# Tuning an antibody against YhbY

YhbY is a small RNA-binding protein involved in ribosome assembly, here from Gammaproteobacteria. The site in question spans helices, strands and loops, and mixes arginines and histidines with a few hydrophobic side chains.

Target sequence: MSLQARERRNLRRVGHHLDPVVTIGDGGVSDGVIAETNRALKDHELIKVRLPAVEREDRRALADALCAACRAELVQSIGRIVLIYRAAAEPDPNKSNVLRHQLAR

Starting antibody Fv: VH: EVQLVESGPGLVQPSQSLSITCTVSGFSLEDFSVHWVRQSPGKGLEWLGVIWTDGYTDYNAAFISRLSITKDNSKSQVFFKMNSLQPNDTAVYYCDRGASGGYPESYWGQGTLVTVSA VL: DVLMTQSPLSLPVSLGDQASISCRSSQTLTLGPEFQFLEWYLQKPGQSPKLLIYKISNRLYGVPDRFSGSGSGTDFTLKISRVEAEDLGVYYCFQDITESYTFGGGTKLEIK

Heavy- and light-chain residues carry the prefixes H: and L:, while target residues have none, so H16 is a target histidine. Numbering is sequential along each chain. All structures and binding changes here come from computation, with nothing measured at the bench.

At the outset, CDR-H1 meets R56, R59, I78 and G79, CDR-H2 faces R9, R12 and S77, and CDR-H3 reaches H16, K48 and the stretch from I78 to I81. The light chain covers the region around H17 and the helix bearing R100. Each mutant is built on and compared with the reference, the best design so far.

## 1. H:S100G + L:T98V

With H:S100G + L:T98V, predicted binding is far weaker. In the reference, H:S100 in CDR-H3 rests against H16, while L:T98 in CDR-L3 only grazes R13. Glycine removes a side chain and may loosen the loop, but the mutant cannot be placed reliably on the target, so its contacts are unknown.

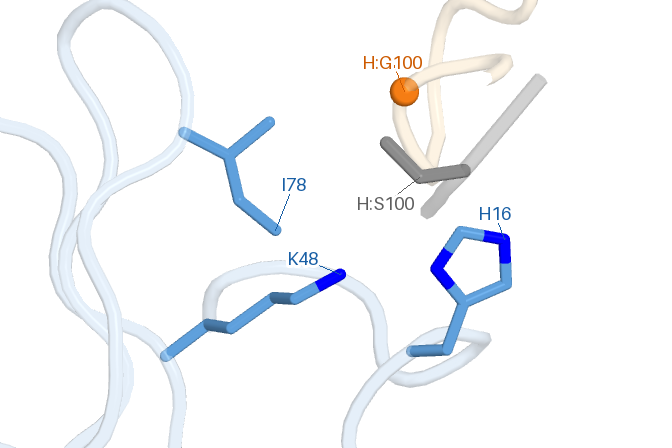
H:S100G overlaid on the reference pose, with the old side chain in gray, the new residue in orange and target residues H16, K48 and I78 in blue. Dashes in these pictures mark polar contacts in a single prediction; the text counts only contacts that most of the models share.

## 2. H:T53I + L:Y101D

The pair H:T53I + L:Y101D weakens predicted binding. H:T53 in CDR-H2 hydrogen-bonds to the backbone of S77. Isoleucine has no hydroxyl and instead leans on S77 and I78, where its bulk may be awkward. Neither residue at L:101 makes a lasting target contact.

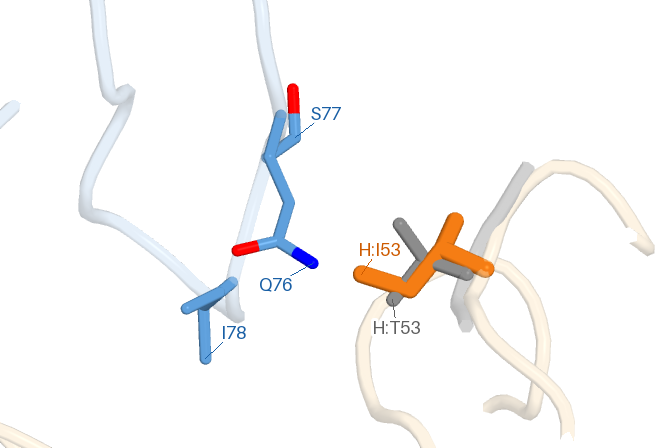
H:T53I beside Q76, S77 and I78.

## 3. H:D31S + H:F32Y

Two CDR-H1 mutations, H:D31S + H:F32Y, make predicted binding much weaker. H:D31 forms salt bridges with R56 and R59, and H:F32 lies against I78 and G79. No dependable pose emerges for the mutant. Serine gives up the charge and tyrosine brings a hydroxyl to a nonpolar contact, so either could be responsible.

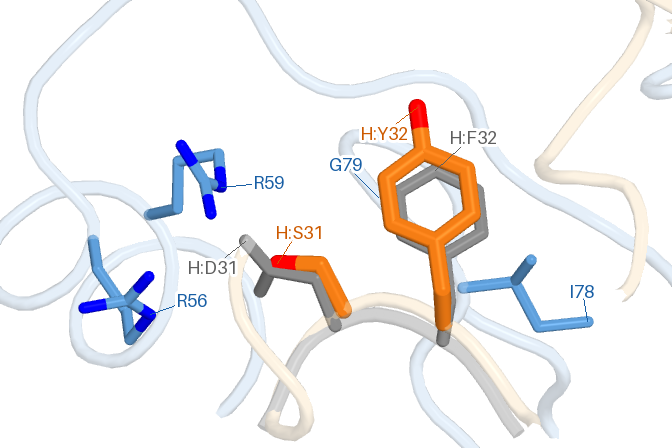
H:D31S + H:F32Y overlaid on the reference pose, near R56, R59, I78 and G79.

## 4. H:F32M + L:D96T

For H:F32M + L:D96T, predicted binding is again far weaker, and the pose is uncertain. Methionine replaces the rigid ring at I78 and G79 with a flexible chain. In CDR-L3, threonine replaces the carboxylate that hydrogen-bonds to H17. Two separate anchors may be disturbed at once.

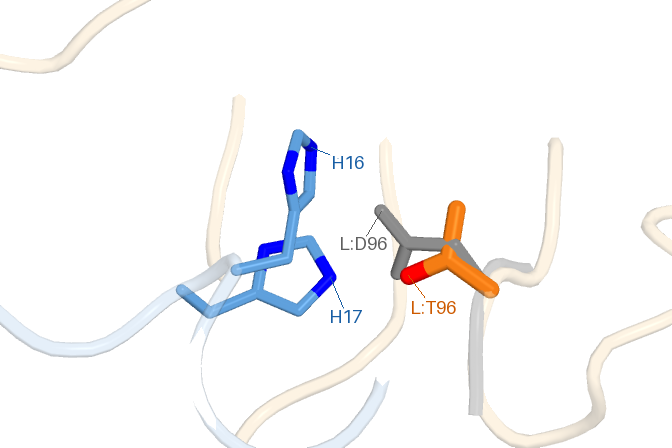
L:D96T overlaid on the reference pose, with H16 and H17.

## 5. H:F32I + L:Y101F

Combining H:F32I + L:Y101F gives weaker predicted binding. Isoleucine is hydrophobic, yet it fails to keep the ring's contact with I78 and G79, suggesting that shape and reach matter here. L:F101 picks up a contact with R13, which does not rescue the pair.

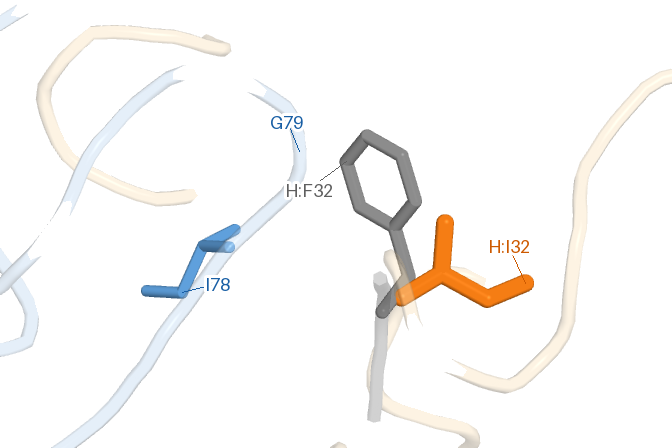
H:F32I next to I78 and G79.

## 6. H:Y56E + H:S100D

H:Y56E + H:S100D makes predicted binding stronger, and this mutant becomes the reference. Where serine simply touched H16, H:D100 also hydrogen-bonds to it, contacts I78 and forms a salt bridge with K48. H:E56 in CDR-H2 keeps the tyrosine's contact with R12 but loses A5. Elsewhere, L:L31 gains packing and a backbone hydrogen bond with R100. Added negative charge plausibly suits this basic surface, though the two contributions cannot be separated.

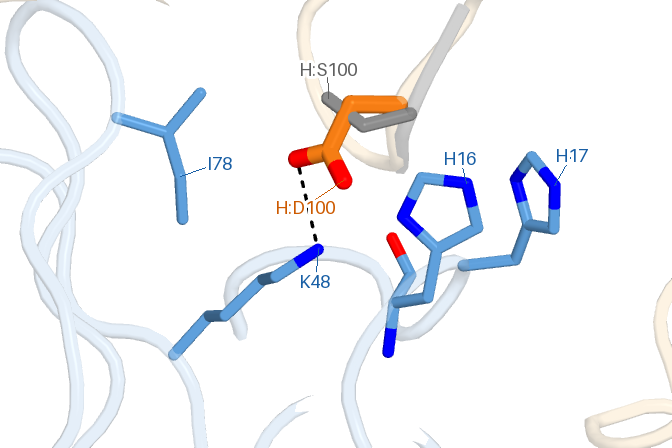
H:S100D among H16, H17, K48 and I78.

## 7. H:F32T + H:T57Q

After H:F32T + H:T57Q, predicted binding weakens sharply, leaving no trustworthy pose. H:T57 only brushes R9, so the likelier cause is at H:32, where a small, polar threonine could hardly cover I78 and G79 as phenylalanine does.

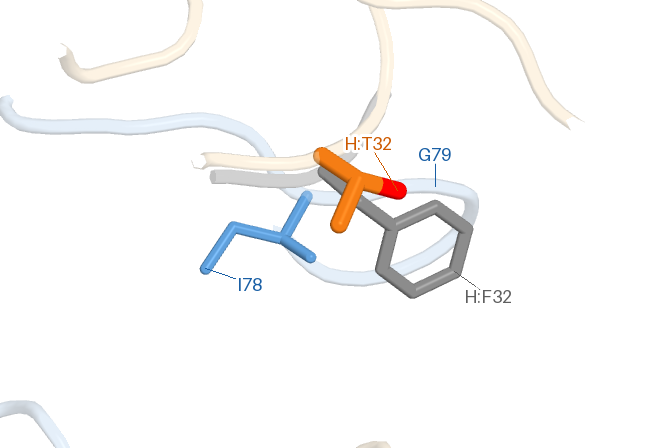
H:F32T with I78 and G79.

## 8. H:E56Y + H:A99V + H:D100Q

The triple mutant H:E56Y + H:A99V + H:D100Q has weaker predicted binding. Neutral H:Q100 still touches H16 and I78, but lacks aspartate's hydrogen bond to H16 and salt bridge to K48. The restored H:Y56 lies against R9 and R12, and H:V99 keeps alanine's backbone bond to H16. The bridge from L:E34 to R100 also disappears, so lost charge pairing is a reasonable explanation.

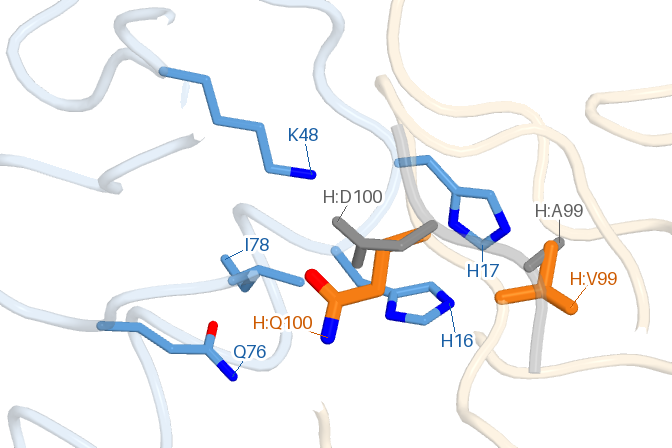
H:D100Q + H:A99V near H16, H17, K48, Q76 and I78.

## 9. H:D54E + H:G101K

With H:D54E + H:G101K, predicted binding is much weaker, and the complex cannot be modelled with confidence. Glutamate keeps but lengthens the acid that pairs with R12. H:G101 makes a backbone-to-backbone hydrogen bond with H16, a close approach that may leave little room for lysine, whose charge is also a poor match for a basic site.

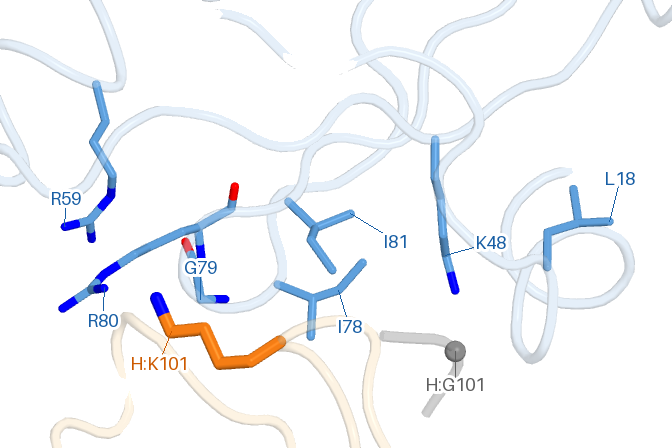
H:G101K overlaid on the reference pose, with L18, K48, R59 and I78 through I81.

## 10. H:A99Q + H:G101Y

Changing CDR-H3 by H:A99Q + H:G101Y leaves predicted binding weaker. The backbone bond from H:99 to H16 survives. Tyrosine, however, loses glycine's bond to H16 and only skims L18, D19 and K48, while L:L31 lets go of R100. The ring may displace the loop without finding a useful surface of its own.

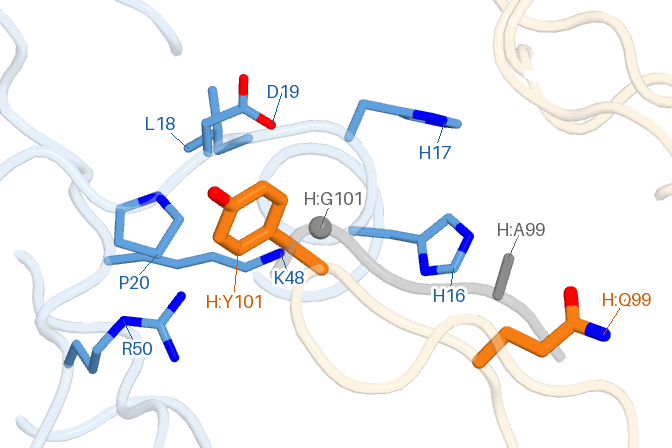
H:G101Y + H:A99Q beside H16 through P20, K48 and R50.

## 11. H:T53S + L:L31T + L:I56V

Together, H:T53S + L:L31T + L:I56V strengthen predicted binding, and all three carry forward. The smaller H:S53 retains the hydrogen bond to the S77 backbone. In CDR-L1, L:T31 hydrogen-bonds to the backbone of R100, giving up leucine's packing against R100 and A104. L:56 has no persistent contact before or after.

Nearby charges rearrange: H:E56 gains a salt bridge to R8 and H:D58 one to R12, while those from H:D54 to R12 and L:K55 to D19 disappear. L:E34 also settles against L18. The benefit may lie in this broader adjustment, and no single mutation can claim it.

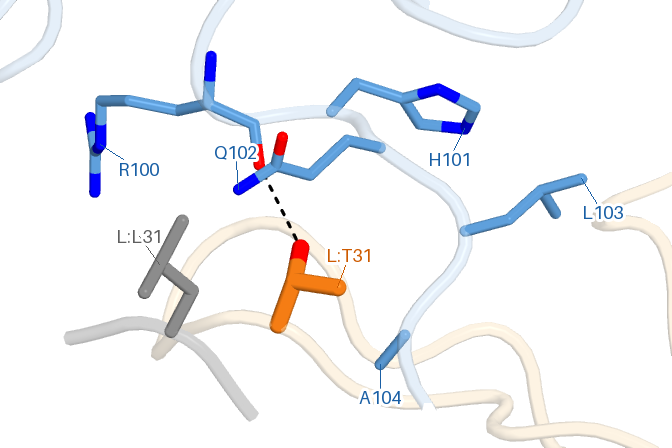
L:L31T alongside target residues R100 through A104.

## 12. H:F32Y + H:G102K + L:T31P

For H:F32Y + H:G102K + L:T31P, predicted binding is far weaker, with no reliable pose to inspect. Each mutation is a suspect. Tyrosine alters the ring at I78 and G79, lysine adds bulk and positive charge where glycine sits near K48, and proline cannot donate threonine's hydrogen bond to R100.

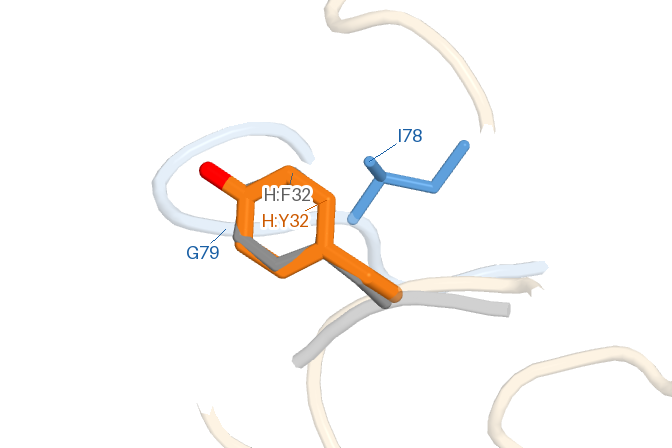
H:F32Y near I78 and G79.

## 13. H:S53P + H:E56D

The CDR-H2 pair H:S53P + H:E56D yields stronger predicted binding and becomes the reference. Proline exchanges the S77 hydrogen bond for packing against I78, so that bond appears dispensable. The shorter H:D56 bridges R9 and R12 instead of R8 and R12. H:D100 renews its contact and hydrogen bond with H16, and L:K55 recovers its bridge to D19. A stiffer loop and a shorter acid may together seat the antibody better.

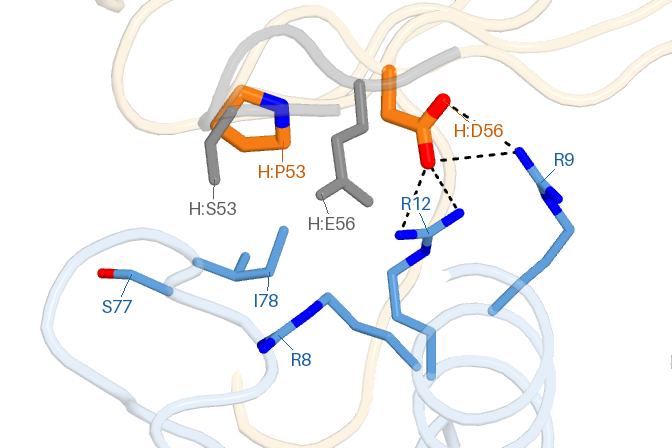
H:E56D + H:S53P with R8, R9, R12, S77 and I78.

## 14. H:P53L + L:D96E

H:P53L + L:D96E greatly weakens predicted binding. Leucine keeps I78 and adds Q76. L:D96 hydrogen-bonds to both H16 and H17 in the reference, whereas the longer glutamate holds only H17. Neighboring L:I97 loses its backbone bond to R13, although H:D58 gains a bridge to R13 and H:A99 a backbone bond to H16. Either larger side chain may push the interface out of register.

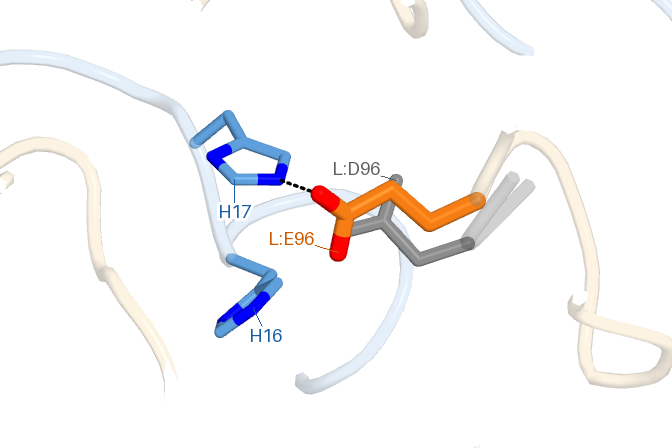
L:D96E beside H16 and H17.

## 15. H:W52P + H:D100L

Under H:W52P + H:D100L, predicted binding is far weaker. Tryptophan offers R12 a broad aromatic surface, while proline scarcely reaches R12 or Q76. Leucine loses aspartate's bonds to H16 and K48 and finds no stable partner. H:D58 also shifts from R9 and R12 to R13, which loses its bond to L:I97, suggesting that the disruption spreads.

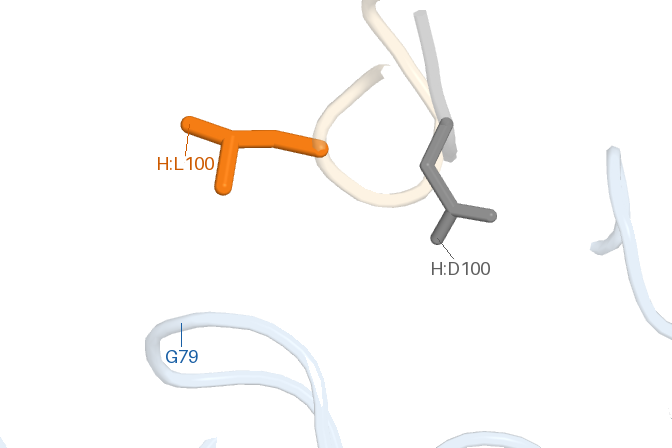
H:D100L and G79, with the reference binder overlaid on the mutant's pose.

## 16. H:A99N + H:G101W

Introducing H:A99N + H:G101W makes predicted binding much weaker. H:99 has only marginal contact with H16 either way. Tryptophan touches H16 and hydrogen-bonds to its backbone, but glycine's own backbone bonds to H16 and K48 are gone. H:D100 also loses H16, and H:Y103 loses I78, consistent with a bulky ring distorting CDR-H3.

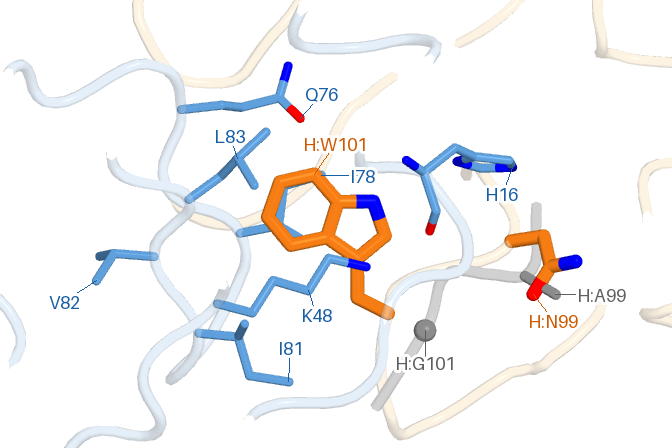
H:G101W + H:A99N near H16, K48, Q76, I78 and I81.

## What YhbY wants from a binder

The best design is mutant 13, which differs from the start by H:T53P + H:Y56D + H:S100D + L:L31T + L:I56V. Its predicted binding is far stronger than that of the starting antibody, and its interface is modelled with confidence.

Final sequence: VH: EVQLVESGPGLVQPSQSLSITCTVSGFSLEDFSVHWVRQSPGKGLEWLGVIWPDGDTDYNAAFISRLSITKDNSKSQVFFKMNSLQPNDTAVYYCDRGADGGYPESYWGQGTLVTVSA VL: DVLMTQSPLSLPVSLGDQASISCRSSQTLTTGPEFQFLEWYLQKPGQSPKLLIYKVSNRLYGVPDRFSGSGSGTDFTLKISRVEAEDLGVYYCFQDITESYTFGGGTKLEIK

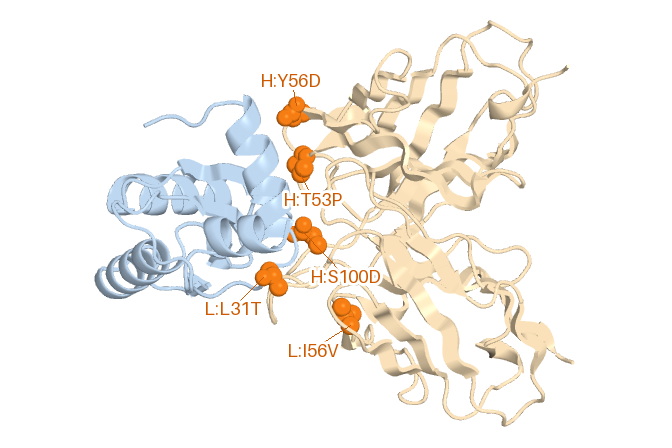
The whole final complex, with the target in pale blue, the binder in pale orange and side chains that differ from the start as orange spheres.

Because every mutant combines mutations, the lessons for single positions are inferences. The predictions favor well-placed acids: H:E30 and H:D31 at R56 and R59, H:D56 and H:D58 at R9 and R12, H:D100 at H16 and K48, and L:D96 at H16 and H17. Length seems to matter as well as charge, with aspartate preferred at H:56 and L:96.

The favored design also keeps its aromatic contacts: H:F32 and H:Y103 over I78 and G79, H:W52 against R12, and L:F35 and L:F37 around H17, L18 and H101. Compact residues fit best in between, with proline or serine at H:53, threonine at L:31 and glycine at H:101, where the backbone does the bonding.

The predictions argue against replacing H:F32, even with tyrosine, against removing the acids at H:31, H:100 or L:96, and against bulky side chains at H:53 or H:101. They favor a binder that meets YhbY's positive charges with acids, covers its nonpolar patches with rings, and lets CDR-H3 lie close to H16.